# Substitutions in a nanobody directed against glutaredoxin

A methionine in a loop, just ahead of the Cys-Pro-Tyr-Cys motif, was the most distinctive residue of this binding site on a glutaredoxin from Pseudomonadota. All structures and binding outcomes described here were computed, and none came from an experiment.

Target sequence: MPDIVMYTTAMCPYCVRAKMLLQRKGMKWEEKRIDLDHSLAGEMQQRSNRRTVPQIFIGEHHVGGYDDMAELDAMGQLDPMLGLAPPRVPGDASHTMDASEDAPT

Starting nanobody sequence: QVQLQESGGGLVQAGGSLRLSCTTSGFTSRISLMSWFRQAPGEEREFVGAIIVDDGITDYADSVKGRFTISRDNAKNTFYLQMNSLKTEDTAVYYCAAVELPPGSKYTLDSKVYWGQGTQVTVSS

Computed backbone of the complex, before any changes:
Amino acid sequence: MPDIVMYTTAMCPYCVRAKMLLQRKGMKWEEKRIDLDHSLAGEMQQRSNRRTVPQIFIGEHHVGGYDDMAELDAMGQLDPMLGLAPPRVPGDASHTMDASEDAPT
Amino acid sequence: QVQLQESGGGLVQAGGSLRLSCTTSGFTSRISLMSWFRQAPGEEREFVGAIIVDDGITDYADSVKGRFTISRDNAKNTFYLQMNSLKTEDTAVYYCAAVELPPGSKYTLDSKVYWGQGTQVTVSS
Repeated sequence: MPDIVMYTTAMCPYCVRAKMLLQRKGMKWEEKRIDLDHSLAGEMQQRSNRRTVPQIFIGEHHVGGYDDMAELDAMGQLDPMLGLAPPRVPGDASHTMDASEDAPT
Repeated sequence: QVQLQESGGGLVQAGGSLRLSCTTSGFTSRISLMSWFRQAPGEEREFVGAIIVDDGITDYADSVKGRFTISRDNAKNTFYLQMNSLKTEDTAVYYCAAVELPPGSKYTLDSKVYWGQGTQVTVSS
């Protein structure tokens, strides 16, 4: 199980979404409540160079906030980082289509 | 004026159930998150649980998980805390709180939080 750390506050909407995403994947994390201990806000800023929550780390890697983690998940890149799938080989971007239209939705 | 008003508190025997309500009014944009907190005498205010208004995703403190459920009335700006299997250590004043964030904004320690006045819950053995 990778070491996951999330910096949060109790009233943060994106922190709730980030926890749900990890819970749905069966992961556990260490939560660092910056609203309960302001030295953790400084730690978060030093490690991430950001003042917003959440901030998520997997081991030493700074994933970012919820938007960043959700984007990795949508691209299929998060599961390997969590140890839930083999690492993706950079595939072949060479067969991406030239026909660029996706239908709008 | 923004207002949050809790109701439904009271005295209940251990093992019993109680439902709290939080009615909201006066917000000029959508509430992003509604949370319940509690405070026992001599203690700091403690997070109980939260719900994201737009999609209903919830989060709970470990001490209440599986016993408490937050929900909302989709037709009204009313949020509920259903408390089951109550224990004497659940005795506290319960507060609802809300965050109103502009679209696309991220939360910081400076973000605005609105608080209700609290409702007393007393669980007797």

Residues were numbered sequentially along each chain, without an antibody numbering scheme. In the starting model, the binder's CDR1, CDR3 and framework surrounded that methionine, Met11, while CDR2 lay along the target helix bearing Val16, Arg17, Lys19 and Met20. Each mutant was made from, and compared with, the best design so far, called the reference.

## p.Asp55Glu + p.Asp59Asn

Both CDR2 aspartates formed salt bridges with the target helix: Asp55 with Arg17, and Asp59, which also touched Val16, with Lys19. The mutant was predicted to bind much more weakly. Glu55 kept its bridge and binder Leu33 gained contact with target Val16, but neutral Asn59 only grazed Val16 and Lys19. The lost charge pair was a likely cause, although the substitutions were not separated.

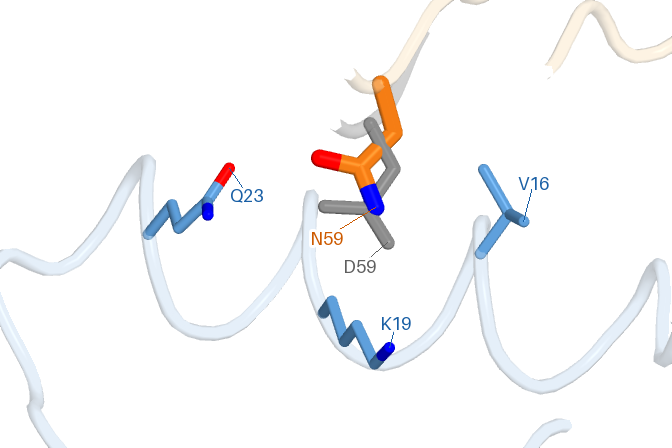
Binder p.Asp59Asn beside target Val16, Lys19 and Gln23, with the old side chain gray, the new one orange and target residues blue. Here and below, any dashes link polar atoms that lie close in one sampled model; a bond that most other predictions lack is treated as absent in the text.

## p.Ile52Val

Ile52 in CDR2 rested against target Val16 and Arg17. Shortening it by one carbon was predicted to be advantageous, and this mutant became the reference. Val52 touched target Pro13 and Val16, while binder Tyr107 lost contact with Pro13. The smaller branched side chain may have fitted this nonpolar patch more comfortably.

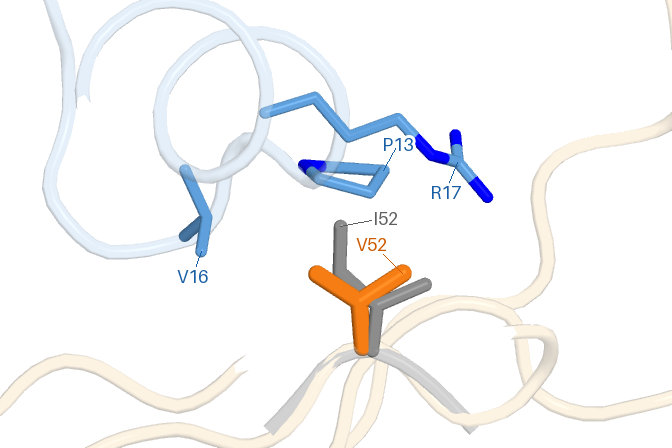
Binder p.Ile52Val with target Pro13, Val16 and Arg17.

## p.Val99Thr + p.Ser105Ala

In CDR3, Val99 lay against target Met11, and Ser105 brushed target Tyr14. The pair was predicted to bind more tightly, and both substitutions joined Val52 in the reference. Threonine, similar in shape to valine but bearing a hydroxyl, formed a hydrogen bond to the Met11 backbone, while Ala105 remained marginal. That bond may have helped, but neither substitution could be credited alone.

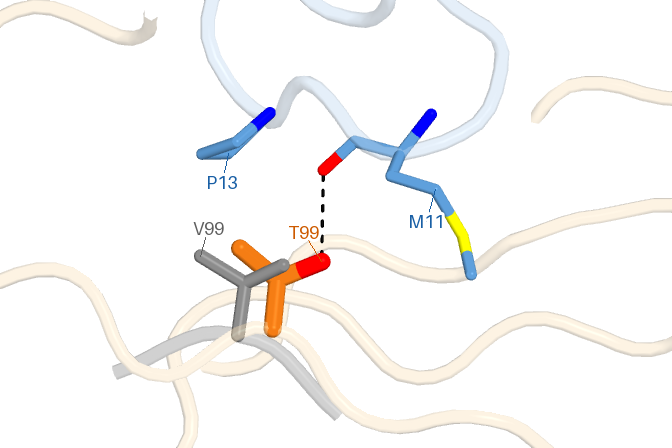
Binder p.Val99Thr with target Met11 and Pro13.

## p.Val113Glu

Val113 in CDR3 was among the residues enclosing target Met11. Glutamate was predicted to be tolerated, without gain, and was not kept. It still touched Met11, and binder Tyr107 gained a hydrogen bond to target Thr9. The methylene groups of glutamate probably stood in for valine's nonpolar surface.

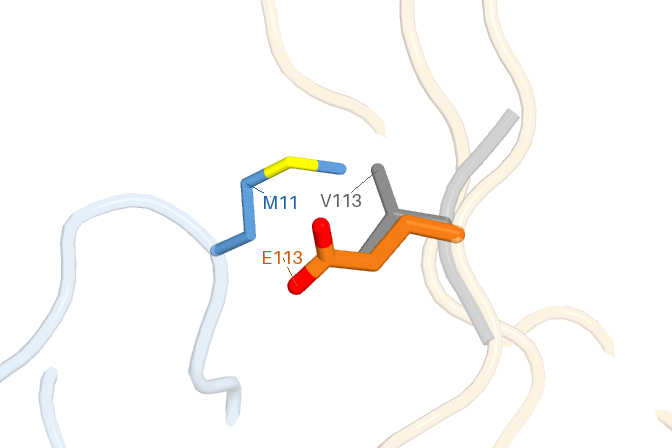
Binder p.Val113Glu next to target Met11.

## p.Ile57Val

Ile57 in CDR2 contacted Met20 on the target helix. With valine, predicted binding was essentially unchanged, and the reference stood. Val57 reached both Val16 and Met20 of the target, suggesting that either branched hydrophobic residue could cover this surface.

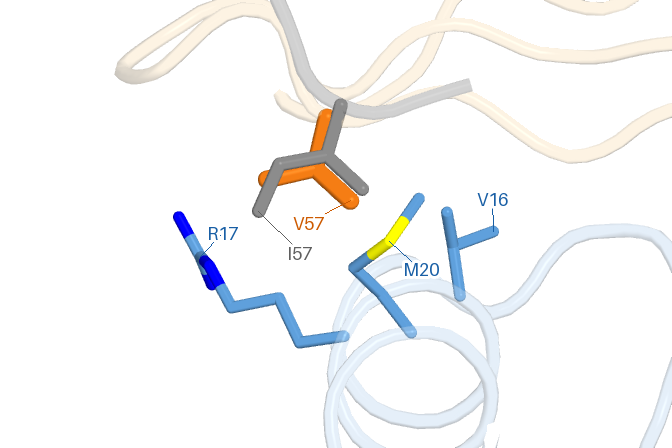
Binder p.Ile57Val with target Val16, Arg17 and Met20.

## p.Val52Ile + p.Asp110Asn

Binder Val52 touched target Pro13 and Val16, while Asp110 in CDR3 formed a salt bridge with target Arg51. Together the substitutions were predicted to be damaging. Ile52 returned to Val16 and Arg17, and Asn110 made no lasting contact with the target. Undoing the earlier gain at position 52 and removing a charge pair could each have contributed.

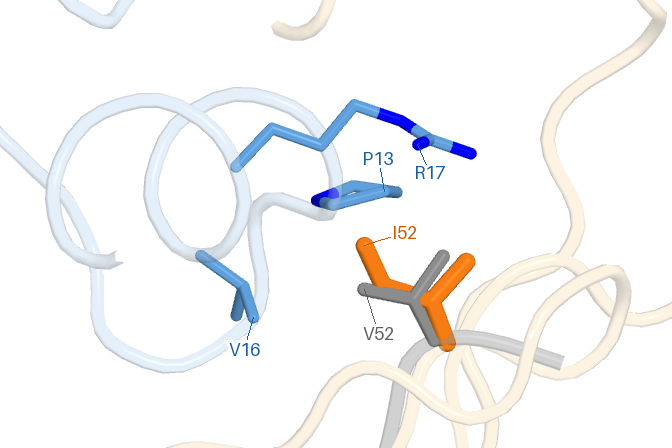
Binder p.Val52Ile with target Pro13, Val16 and Arg17.

## p.Asp55Glu + p.Ser111Thr

Binder Asp55 paired with target Arg17, whereas Ser111 in CDR3 had no consistent partner. This mutant was predicted to bind about as tightly as the reference, which was retained. Glu55 preserved the bridge and, with binder Ile57, leaned against Arg17. Thr111 stayed free, and binder Ala97 lost contact with target Met11. Either acid apparently served at position 55, which pointed to p.Asp59Asn as the likelier problem in the first mutant.

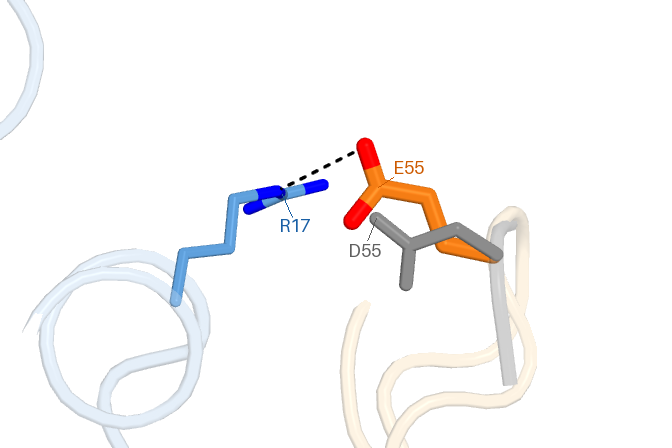
Binder p.Asp55Glu beside target Arg17.

## p.Ser32Ala + p.Ser111Thr

Ser32 in CDR1 sat against target Pro13, and binder Ser111 had no regular contact. The combination was predicted to be neutral and was not adopted. Ala32 maintained the proline contact, and Thr111 added none. The hydroxyl at position 32 seemed dispensable, as might be expected opposite a nonpolar ring.

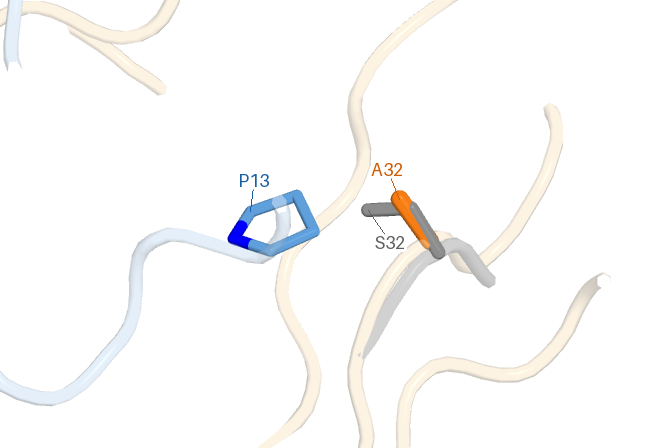
Binder p.Ser32Ala beside target Pro13.

## p.Ala105Phe

Ala105 in CDR3 made only glancing contact with target Tyr14. The much larger phenylalanine was predicted to be tolerated, leaving the reference in place. Its ring engaged Tyr14 no more closely. Binder Thr99 exchanged its hydrogen bond to the target Met11 backbone for simple packing, which suggested that this bond was not essential.

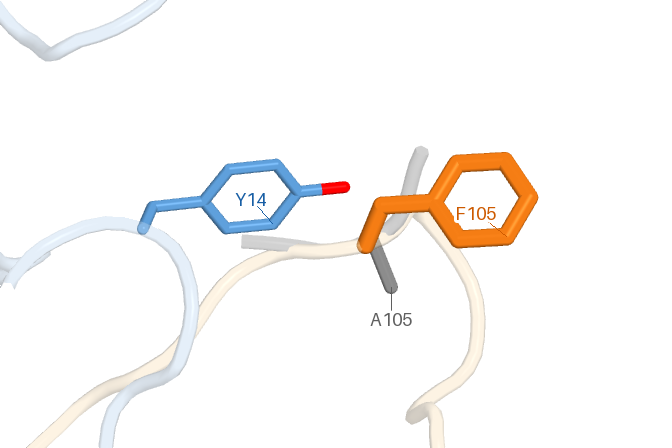
Binder p.Ala105Phe near target Tyr14.

## p.Lys106Pro + p.Ser111Thr

Lys106 in CDR3 touched target Thr52 and formed a salt bridge with target Asp67, while binder Ser111 lacked a steady partner. Predicted binding hardly moved, and neither substitution was kept. Pro106 held Thr52 but lost the bridge, and Thr111 remained unengaged. Binder Ala105 gained a backbone hydrogen bond to target Tyr14, and binder Tyr107 gained contact with Tyr14 and a hydrogen bond to target Thr9. These additions may have offset the loss.

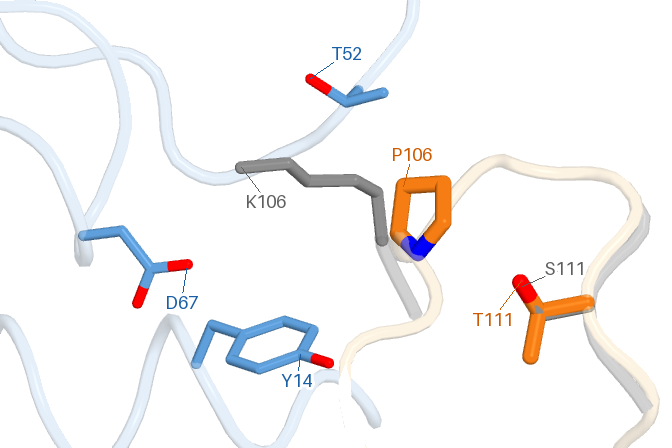
Binder p.Lys106Pro + p.Ser111Thr with target Tyr14, Thr52 and Asp67.

## p.Ile57Asp + p.Tyr107Leu

Binder Ile57 covered target Met20. Tyr107 in CDR3 lay among target Thr9, Met11, Cys12 and Val53, its backbone hydrogen-bonded to that of Val53. The pair was predicted to be severely damaging. The mutant could not be placed reliably on the target, so no contacts explained the result. A charge beside nonpolar Met20 or a poor fit of branched leucine might have been responsible.

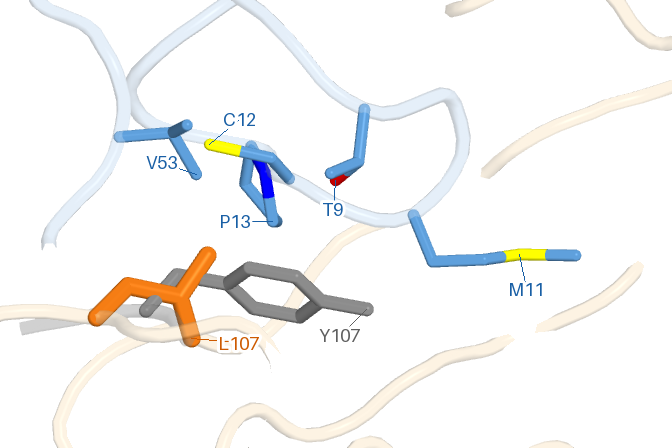
Binder p.Tyr107Leu with target Thr9, Met11, Cys12, Pro13 and Val53.

## p.Thr99Val + p.Tyr107Ala

Binder Thr99 was hydrogen-bonded to the target Met11 backbone, and binder Tyr107 spanned the target loops carrying Met11 and Val53. The mutant was predicted to bind about as well as the reference and did not replace it. Ala107 retained contact with target Cys12 and the backbone bond to Val53, while Val99 touched Met11 and Pro13. Binder Ser35 gained a hydrogen bond to the target Ala10 backbone, and binder Lys106 replaced Leu101 against target Tyr14. The aromatic ring thus appeared dispensable, at least alongside Val99, perhaps because the main-chain pairing survived.

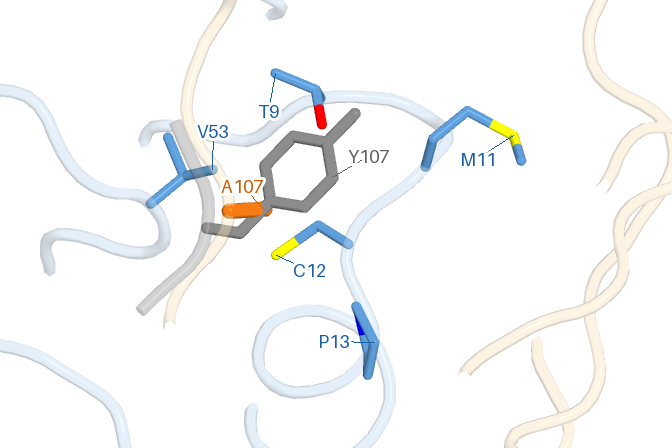
Binder p.Tyr107Ala with target Thr9, Met11, Cys12, Pro13 and Val53.

## p.Leu33Phe + p.Tyr107Met

Leu33 in CDR1 touched target Met11, Cys12 and Pro13, sharing the first two with binder Tyr107. Much weaker binding was predicted for this mutant. Phe33 additionally reached target Val16, and Met107 touched Met11, Cys12 and Pro13 while keeping the backbone bond to Val53. However, binder Leu101 lost target Pro13 and Tyr14, and binder Thr99 traded its hydrogen bond for packing against Met11. The new side chains may have crowded their neighbors, although the effect could not be assigned to either one.

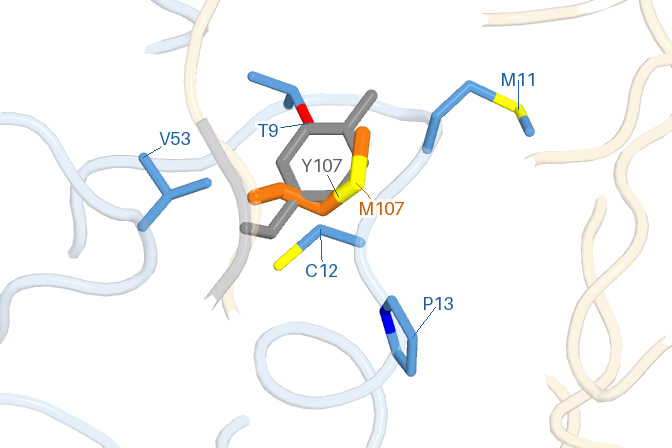
Binder p.Tyr107Met with target Thr9, Met11, Cys12, Pro13 and Val53.

## p.Val52Tyr + p.Leu109Gln

Binder Val52 occupied the patch formed by target Pro13 and Val16, and Leu109 in CDR3 lay against target Ile34 and Asp35. These substitutions were predicted to be highly damaging. No dependable model of the complex emerged, leaving the cause uncertain. Tyrosine may have been too large where valine had outperformed isoleucine, and polar glutamine may have suited Ile34 poorly.

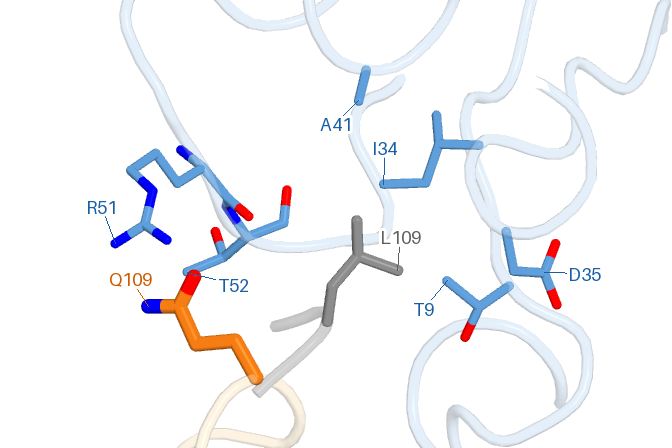
Binder p.Leu109Gln, laid onto the reference pose, with target Thr9, Ile34, Asp35, Ala41, Arg51 and Thr52.

## p.Asp59Gly + p.Leu101Thr

Binder Asp59 touched target Val16 and paired with Lys19, while Leu101 in CDR3 covered target Pro13 and Tyr14. The mutant was predicted to bind far more weakly, and its position on the target was unresolved. Glycine could form no salt bridge, and threonine offered less nonpolar surface, so either might have mattered. Both mutants lacking the charge at position 59 had fared badly, though each carried a second substitution.

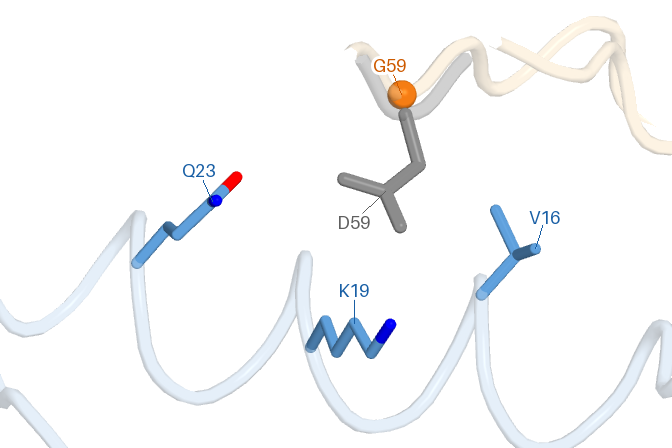
Binder p.Asp59Gly, laid onto the reference pose, with target Val16, Lys19 and Gln23.

## p.Lys106Pro

Binder Lys106, the partner of target Thr52 and Asp67, was here replaced alone. Proline was predicted to be tolerated but no better, so lysine stayed. Contact with Thr52 persisted, and target Tyr14 again gained a backbone hydrogen bond from binder Ala105 and contact with binder Tyr107. Proline restricts the backbone and may have favored a loop shape that compensated for the missing salt bridge.

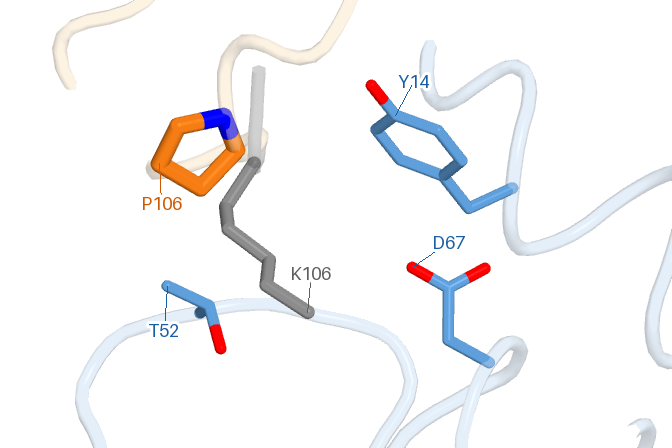
Binder p.Lys106Pro with target Tyr14, Thr52 and Asp67.

## p.Asp54Ser

Asp54 in CDR2 scarcely reached target Arg17. Serine was predicted to make little difference and was not carried forward. It formed a hydrogen bond to Arg17, which perhaps added little because binder Asp55 already paired with that arginine.

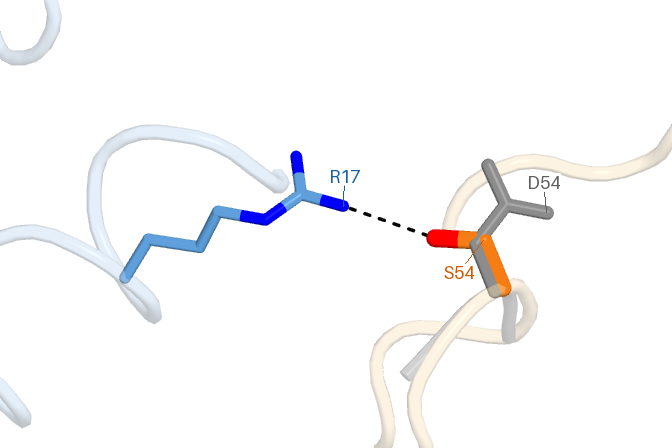
Binder p.Asp54Ser beside target Arg17.

## p.Ser111Thr

Ser111 in CDR3 had no persistent contact with the target. On its own, threonine was predicted to be neutral, and the reference was unchanged. Thr111 also found no partner, so its extra methyl group probably lay outside the interface.

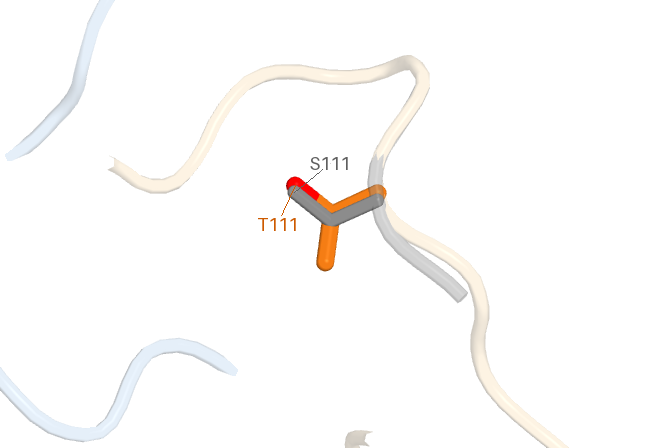
Binder p.Ser111Thr, with no target residue near enough to be drawn.

## p.Thr108Asp

Thr108 in CDR3 rested on target Thr52. Aspartate was predicted to be tolerated without benefit and was not retained. Asp108 touched target Arg51 and Thr52 and formed a salt bridge with the arginine. Since binder Asp110 already paired with Arg51, a second acid may have been redundant.

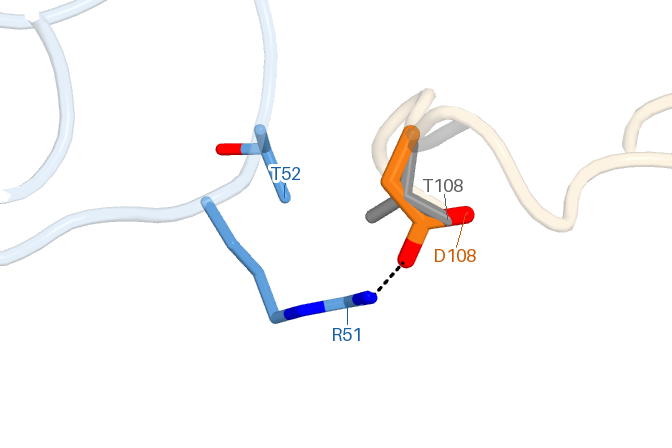
Binder p.Thr108Asp with target Arg51 and Thr52.

## The final design: p.Ile52Val + p.Val99Thr + p.Ser105Ala

The best design carried three conservative substitutions and was predicted to bind much more tightly than the starting nanobody, with a confidently modelled interface.

Final sequence: QVQLQESGGGLVQAGGSLRLSCTTSGFTSRISLMSWFRQAPGEEREFVGAIVVDDGITDYADSVKGRFTISRDNAKNTFYLQMNSLKTEDTAVYYCAATELPPGAKYTLDSKVYWGQGTQVTVSS

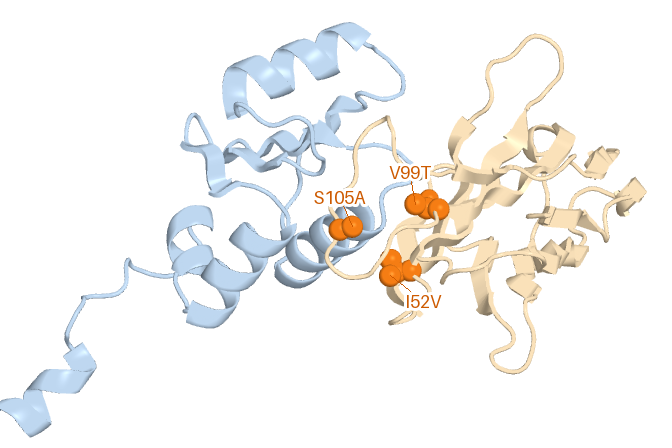
The whole final complex, with the target pale blue, the binder pale orange and the side chains that differ from the start as orange spheres.

Overall, the predictions favored a largely nonpolar enclosure for target Met11, built from binder Leu33, Phe37, Ala97, Val113 and Trp115, with Leu101 over target Pro13 and Tyr14. Along the target helix, they favored a compact valine at binder position 52, a branched hydrophobic residue at 57, and acids at 55 and 59 facing Arg17 and Lys19. In CDR3, Thr99 and Ala105 were favored as a pair. That loop also supplied a backbone bond from position 107 to target Val53, a leucine at 109 against target Ile34, and an acid at 110 for target Arg51.

The predictions disfavored mutants that removed the charge at binder position 59 or 110, placed aromatic bulk at 33 or 52, made 57, 101 or 109 polar, or put leucine or methionine at 107. Each of these warnings came from a double substitution and was therefore provisional. Positions 54, 105, 106, 108, 111 and 113 accepted single substitutions, but additional polar contacts to arginines that were already paired brought no predicted gain.